# Fitting a minibinder to 5-formyltetrahydrofolate cyclo-ligase

The surface we are covering is a helix near the amino terminus of a bacterial 5-formyltetrahydrofolate cyclo-ligase, plus a neighbouring patch from later in the chain. Our 73-residue binder meets it with strands and loops.

The target: MSPSKMEMRIHVKSMFSLMTKETLLEKSEGLSARLLEFVAGFQEGLTVGAYYPSKDEALWFINWDVNKVRLAFPRIGFDSMKFILSSLDELKEWSEGGISFKAPPEGNPQVTPDVLLIPGRAFKVEGDRLGRGKGFFDKYLADFKGTKIGICFDFQIFENIPLEPHDQPMDYVVTEKRILKME

The starting binder: EVVRLRSVTLEEAERLLDGREVIRSPRDPGVYAIELDAPLPDGRRVRLTIVIVTYEDDGETRVLVFVAEVELQ

Computed backbone of the complex, before any changes:
């Protein structure tokens, strides 16, 4: 029996709500170290498109050497999402259409990332993703040609999740415990 | 990891919690966890972590129960 999208979101939110801050940090440090080692194996000069984690997401950036990674973060407009070169420290609070998020300064250069770090509520072992529910990443991913890396804690990986046929699968999923590779 | 989701009544959830030591969510007062010891059919024993979630839907309080963790003893 497969859970509904609502039941899955309640499940995941509840798991996060049971965590202490100490446990969240501990799991995040494990994930962060694994992710950094993984992306360091790509090539020099890569731009990694990332996101600022919500309270119910892993802190993938913990202990990253900011001088070793070229990062870009999304700026969401009315009809589009664009990636802008930025450090975590440059991100500022923004509101658009009643949604608050952290975004890079408009004056920084726009880029197309080589690798995308992609949040989600749940992932299948095959790489399918249940997103945050706003669809911004799904729209961007439709034309994205680079490497897609789903980021989650291991408890967010399920055998079955409710999906739409148009959803774009990840190339990899990285957790605090493992790296899952699709083909 | 097998995840089971099951709707139960509020009374059924209260009976499940009755007399047990409950782990309460520091952030969400409607979320609880308990730990149970259970036998497997093959005679091995496991420690189960069961999560109970209460929430509002259409003006009614609903309860979901799922197994979050299974640990061999």
């Amino acid at each position: 029996m497969s859970p509904s999208k609502m039941e899955m979101r309640i499940h995941v939110k509840s798991m996060f709500s049971l965590m202490t801050k100490e446990t969240l940090l501990e799991k995040s440090e494990g994930l962060s170290a694994r992710l950094l080692e993984f992306v360091a194996g790509f090539q020099e000069g890569l731009t990694v498109g990332a996101y600022y984690p919500s309270k119910d997401e892993a802190l993938w950036f913990i202990n990253w050497d900011v001088n070793k990674v070229r990062l870009a973060f999304p700026r969401i407009g009315f009809d589009s999402m664009k990636f802008i070169l930025s450090s975590l420290d440059e991100l500022k609070e923004w509101s658009e259409g009643g949604i608050s998020f952290k975004a890079p300064p408009e004056g920084n250069p726009q880029v197309t990332p080589d690798v995308l770090l992609i949040p989600g509520r749940a992932f299948k072992v095959e790489g399918d993703r249940l997103g945050r529910g706003k669809g911004f990443f799904d729209k961007y991913l439709a034309d994205f040609k680079g490497t897609k890396i789903g980021i989650c804690f291991d408890f967010q990986i399920f055998e079955n999740i409710p999906l739409e046929p148009h959803d774009q699968p990840m190339d990899y999923v990285v957790t605090e415990k493992r790296i899952l590779k699709m083909e | 990891e097998v995840v089971r989701l099951r709707s139960v009544t509020l009374e059924e959830a209260e009976r499940l919690l009755d007399g047990r030591e409950v782990i309460r969510s520091p952030r969400d007062p409607g979320v609880y966890a308990i730990e149970l010891d259970a036998p497997l059919p093959d005679g091995r024993r496991v420690r189960l972590t069961i999560v109970i979630v209460t929430y509002e839907d259409d003006g009614e309080t609903r309860v979901l129960v799922f197994v979050a963790e299974v640990e061999l003893q």

Every structure and change in binding here comes from computation, not experiment. Substitutions are always in the binder, and the residues they contact belong to the target.

## 1. Positions 7 and 31

With serine 7 to valine and valine 31 to serine, predicted binding comes out weaker than for the starting design. Ser7 has no steady contact, while Val31 rests against the target's Ser14 and Leu18. Serine offers less nonpolar surface there, but the variant has no reliable pose in which to check this.

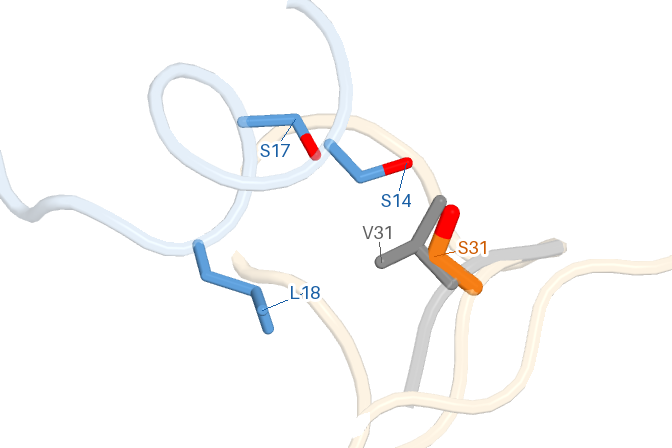
Valine 31 to serine near Ser14 and Leu18, with the old side chain gray, the new orange and target residues blue. Dashes in these pictures mark polar contacts in a single prediction; the text counts only contacts that most of the models share.

## 2. Positions 3 and 53

Valine 3 to tyrosine with valine 53 to lysine is predicted to reduce affinity. Val3 touches the target's His11 and Phe158, and Val53 its Ile10. Bulk at one or charge at the other may spoil the fit; the new placement is uncertain.

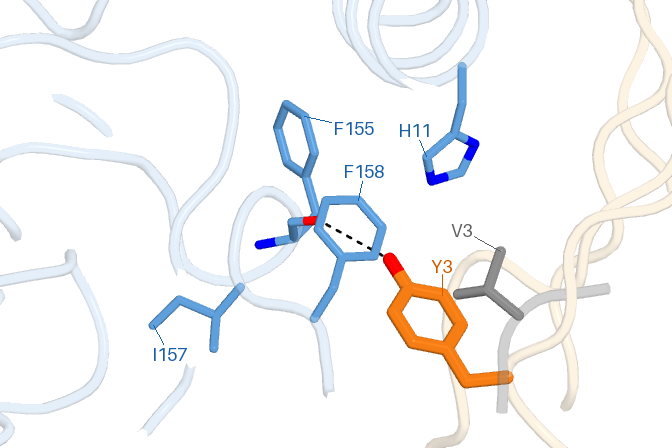
Valine 3 to tyrosine near His11 and Phe158.

## 3. Positions 27 and 32

Once we change arginine 27 to phenylalanine and tyrosine 32 to serine, the modelled interaction is undermined, with no convincing pose. Arg27 hydrogen-bonds to the target's Phe16 backbone and forms a salt bridge with Asp56; phenylalanine's ring can do neither. Tyr32 only grazes Leu18.

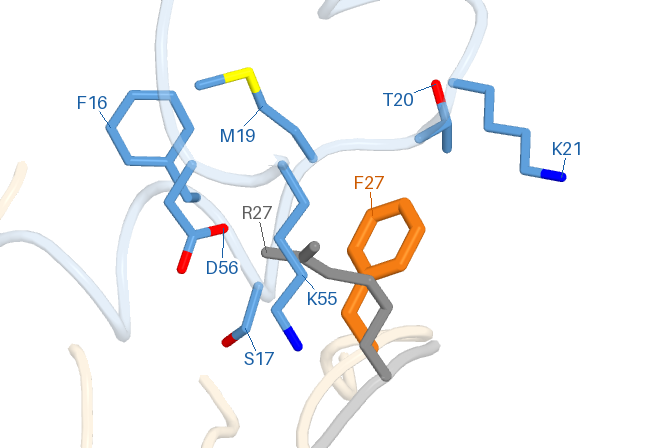
Arginine 27 to phenylalanine, laid onto the earlier pose, near Phe16 and Asp56.

## 4. Positions 25 and 26

The predicted outcome of serine 25 to arginine and proline 26 to methionine is a loss of binding. Ser25 hydrogen-bonds to the target's Ser17, and Pro26 leans on Leu18. Longer, more flexible residues may unsettle this loop, though their contacts are unresolved.

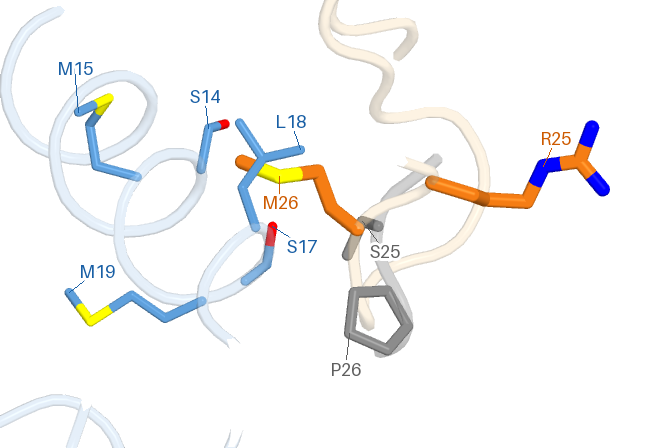
Serine 25 to arginine and proline 26 to methionine, laid onto the earlier pose, near Ser17 and Leu18.

## 5. Positions 27 and 31

With arginine 27 to glycine and valine 31 to threonine, computed binding comes out weaker, and the pose is doubtful. Glycine removes Arg27's polar reach, while threonine brings a hydroxyl toward the target's Leu18. Either could be responsible.

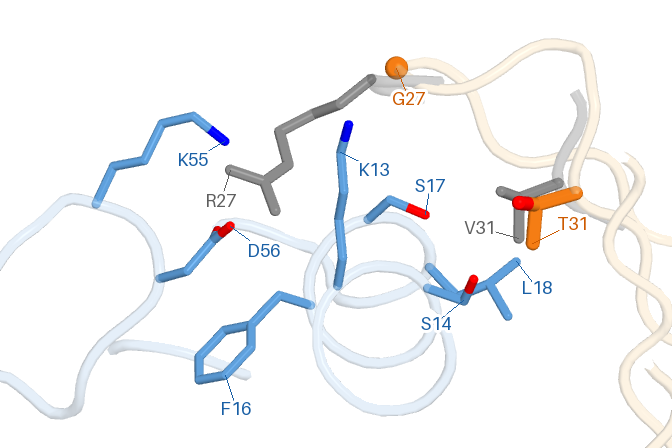
Arginine 27 to glycine and valine 31 to threonine near Phe16, Leu18 and Asp56.

## 6. Positions 23 and 66

Isoleucine 23 to alanine with phenylalanine 66 to leucine is expected to reduce affinity. Ile23 hardly reaches the target's Leu18, but Phe66 lies against His11 and Met15. Leucine may cover them less well, although the variant cannot be placed reliably.

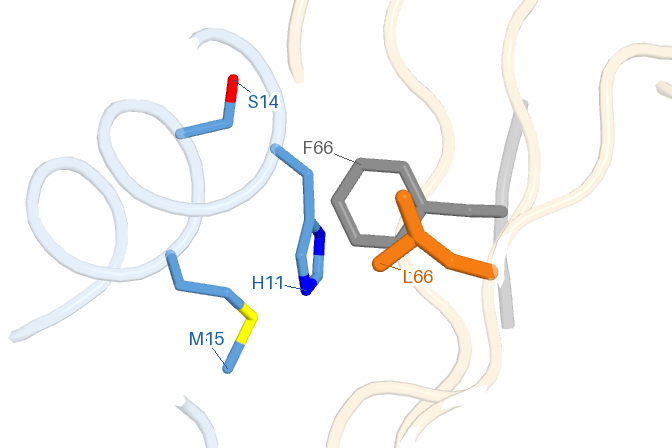
Phenylalanine 66 to leucine near His11 and Met15.

## 7. Positions 66 and 68

Once we change phenylalanine 66 to valine and alanine 68 to phenylalanine, the predicted interaction is undermined. Both original residues touch the target's Met15. Moving the ring along the strand apparently fails to replace that packing, and no clear pose emerges.

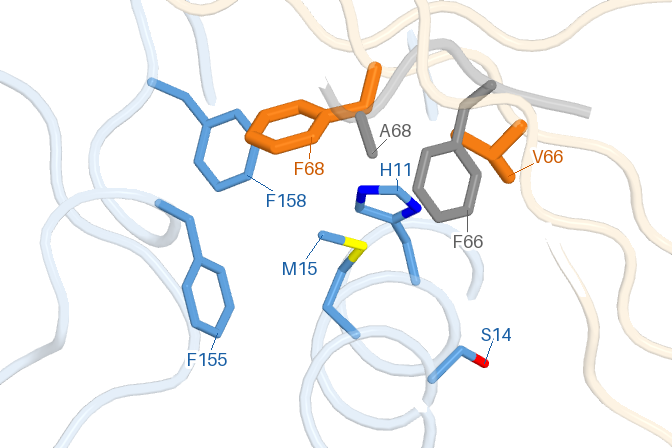
Phenylalanine 66 to valine and alanine 68 to phenylalanine near His11 and Met15.

## 8. Positions 26 and 66

The computed outcome of proline 26 to histidine and phenylalanine 66 to alanine is a loss of binding, again without a dependable pose. Histidine replaces the proline against the target's Leu18. Every smaller residue tried at 66 has now fared worse, though never on its own.

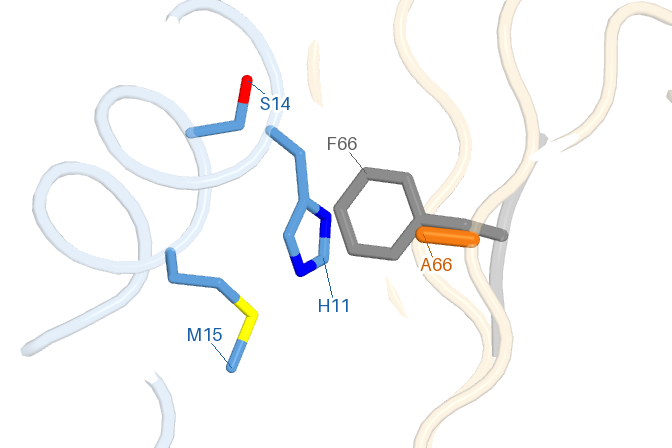
Phenylalanine 66 to alanine near His11 and Met15.

## 9. Position 25

With serine 25 to leucine, predicted binding comes out weaker, and placement is uncertain. Ser25 hydrogen-bonds to both the backbone and side chain of the target's Ser17. Leucine is larger and lacks the hydroxyl, so this lone substitution suggests a need for something small and polar.

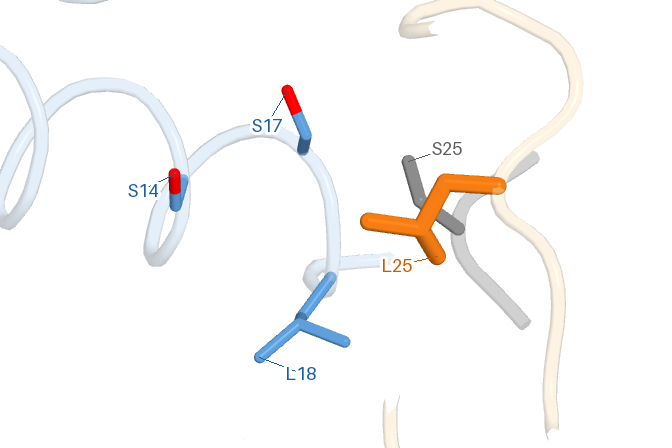
Serine 25 to leucine near Ser17 and Leu18.

## 10. Positions 24 and 27

Arginine 24 to phenylalanine with arginine 27 to tyrosine is predicted to reduce affinity. Arg24 merely brushes the target's Leu18. A rigid ring may suit Arg27's polar surroundings poorly, but we have no trustworthy pose. Our starting design remains the best design so far.

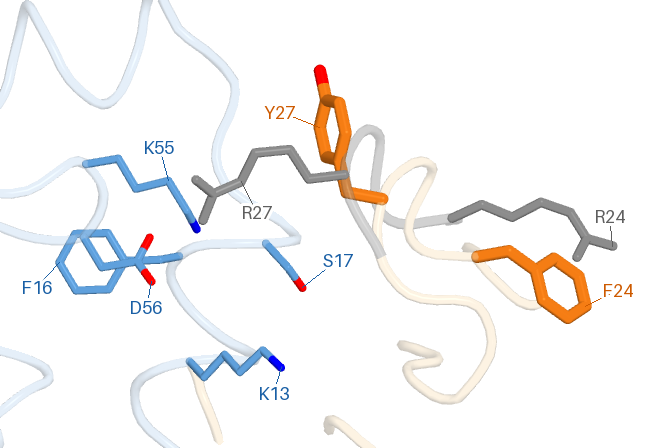
Arginine 24 to phenylalanine and arginine 27 to tyrosine, with target Phe16, Ser17 and Asp56.

## 11. Positions 17 and 57

Once we change leucine 17 to methionine and aspartate 57 to glutamate, the modelled interaction is greatly strengthened. Neither the helix position, 17, nor the strand position, 57, steadily touches the target before or after. Elsewhere, the binder's Leu5 gains contact with the target's Ile10 as Tyr55 loses it, which hardly explains so large a gain. We carry both substitutions forward.

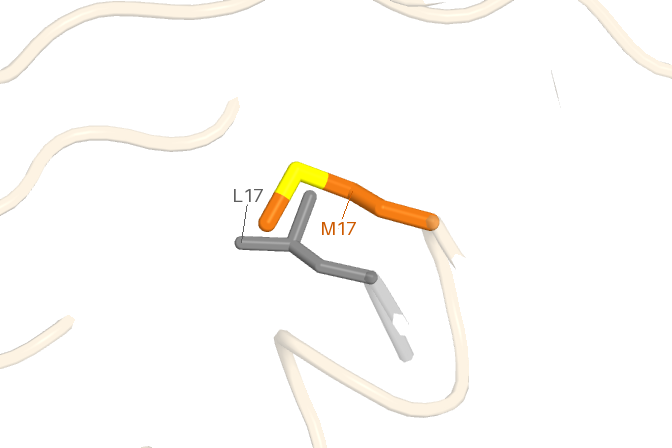
Leucine 17 to methionine, with no target residue close enough to draw.

## 12. Position 7

The predicted outcome of serine 7 to valine is a large loss of binding against this new best design so far. Ser7 has no steady contact and the variant no reliable pose, so contacts offer no explanation. This substitution may also have contributed in round 1.

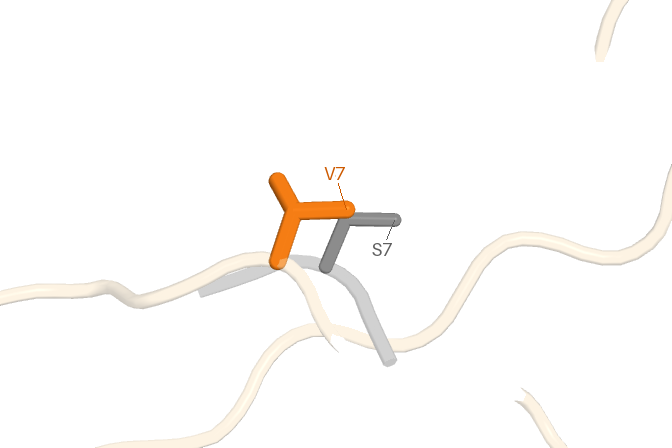
Serine 7 to valine, with no target residue close enough to draw.

## 13. Positions 24 and 32

With arginine 24 to tyrosine and tyrosine 32 to glutamine, computed binding comes out far weaker, and the pose is unresolved. Both original residues only skim the target's Leu18, so perhaps their role is supporting the binder's own shape.

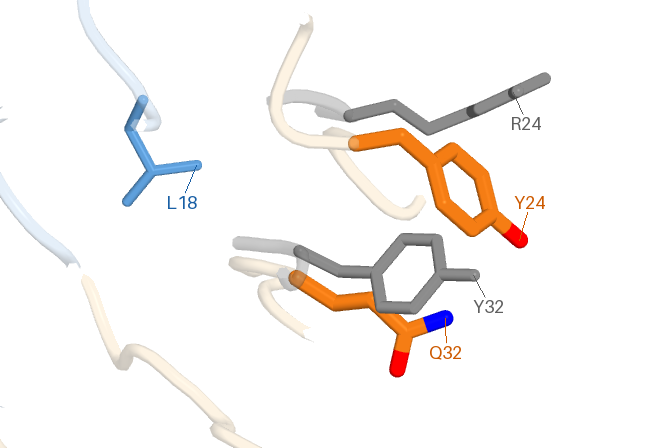
Arginine 24 to tyrosine and tyrosine 32 to glutamine, with target Leu18.

## 14. Positions 1 and 27

Glutamate 1 to histidine with arginine 27 to glutamine is predicted to enhance affinity. Glu1 sits near the target's like-charged Glu159; histidine removes that repulsion, and its backbone hydrogen-bonds to Arg178. Gln27 gives up the Asp56 salt bridge but escapes the like-charged Lys55, stays against Ser17 and hydrogen-bonds to the Met19 backbone. Unlike the rings and glycine tried earlier, it keeps a flexible polar arm.

The pose also shifts. The binder's Val2 meets the target's Glu159, and Val3 pairs backbone to backbone with Ile157 and Glu159, while Leu5 leaves Glu7 and Ile10, and Asp28 leaves Ser17. We keep both substitutions, unable to divide the credit.

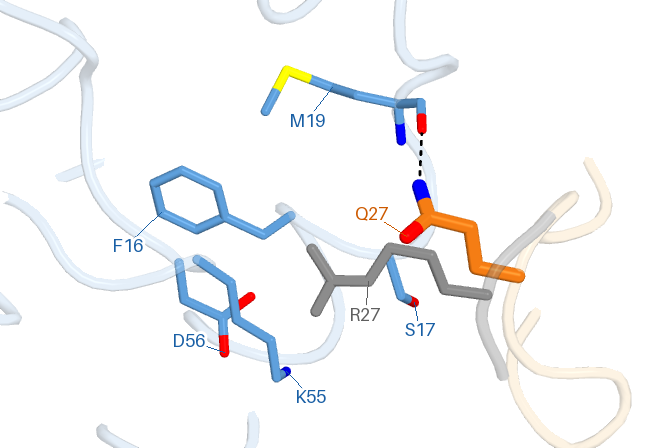
Arginine 27 to glutamine near Ser17, Met19, Lys55 and Asp56.

## 15. Position 23

Once isoleucine 23 to arginine is made, the predicted interaction is strengthened. Isoleucine scarcely touches the target's Leu18, whereas arginine hydrogen-bonds to its backbone. A long donor side chain plausibly reaches what a short nonpolar one cannot, and we keep it.

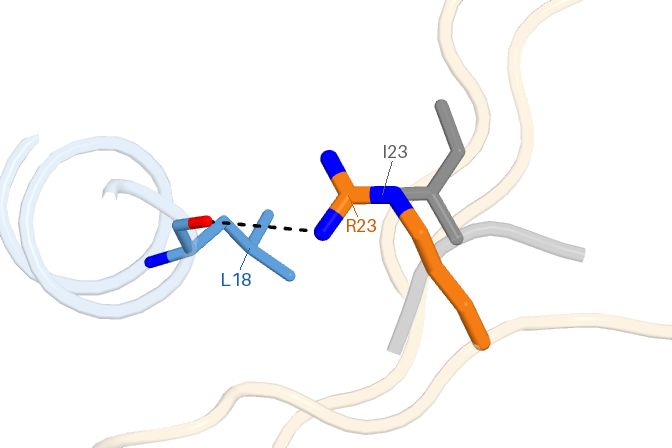
Isoleucine 23 to arginine near Leu18.

## 16. Positions 25 and 49

The computed outcome of serine 25 to aspartate and threonine 49 to glutamate is a large loss of binding, with no credible pose. Aspartate cannot donate hydrogen bonds to the target's Ser17 as serine can, and glutamate puts charge where Thr49 meets the nonpolar Met15. Either may be costly.

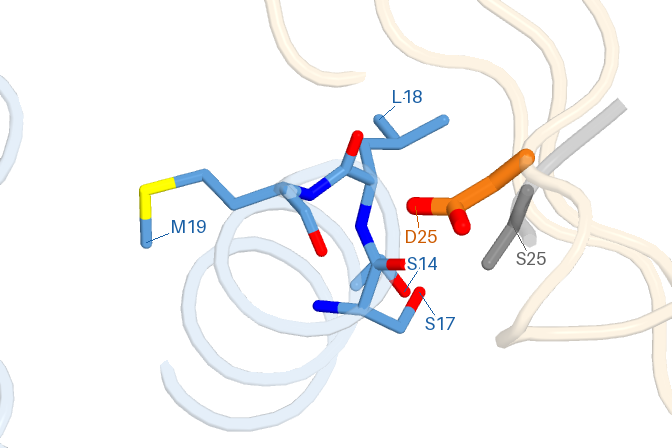
Serine 25 to aspartate, laid onto the earlier pose, near Ser17 and Leu18.

## What this target wants

The best design comes from round 15 and carries His1, Met17, Arg23, Gln27 and Glu57. It is predicted to bind far better than the start, with a confidently modelled interface.

Its sequence: HVVRLRSVTLEEAERLMDGREVRRSPQDPGVYAIELDAPLPDGRRVRLTIVIVTYEEDGETRVLVFVAEVELQ

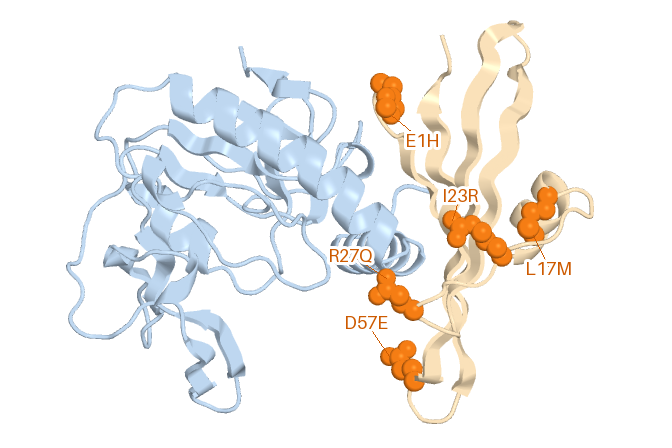
The final complex, target pale blue and binder pale orange, with changed side chains as orange spheres.

The predictions favor nonpolar cover for the target's helix: the binder's Pro26, Val31 and Ala33 on Leu18, Val53 and Leu64 on Ile10, and the ring of Phe66 across Glu7, Ile10 and His11, with an uncharged Thr49 against Met15.

At the helix's end, they favor hydrogen bonds: a small Ser25 to the target's Ser17, a long Arg23 to the Leu18 backbone, and a neutral Gln27 to the Phe16 and Met19 backbones.

The binder's first residues hold the neighbouring patch. Val3 packs against the target's Phe155 and Phe158 while pairing backbones, Leu5 also meets Phe158, and Arg4 forms a salt bridge with Glu159. Ser7, whose replacement by valine is so costly, ends up hydrogen-bonded to the target's Met1 and Glu7.

The predictions argue against replacing Ser7 with valine or Ser25 with leucine. More tentatively, since these come in pairs, they disfavor shrinking Phe66, rings at 27, negative charge at 1, and polar or charged residues in place of the packing valines.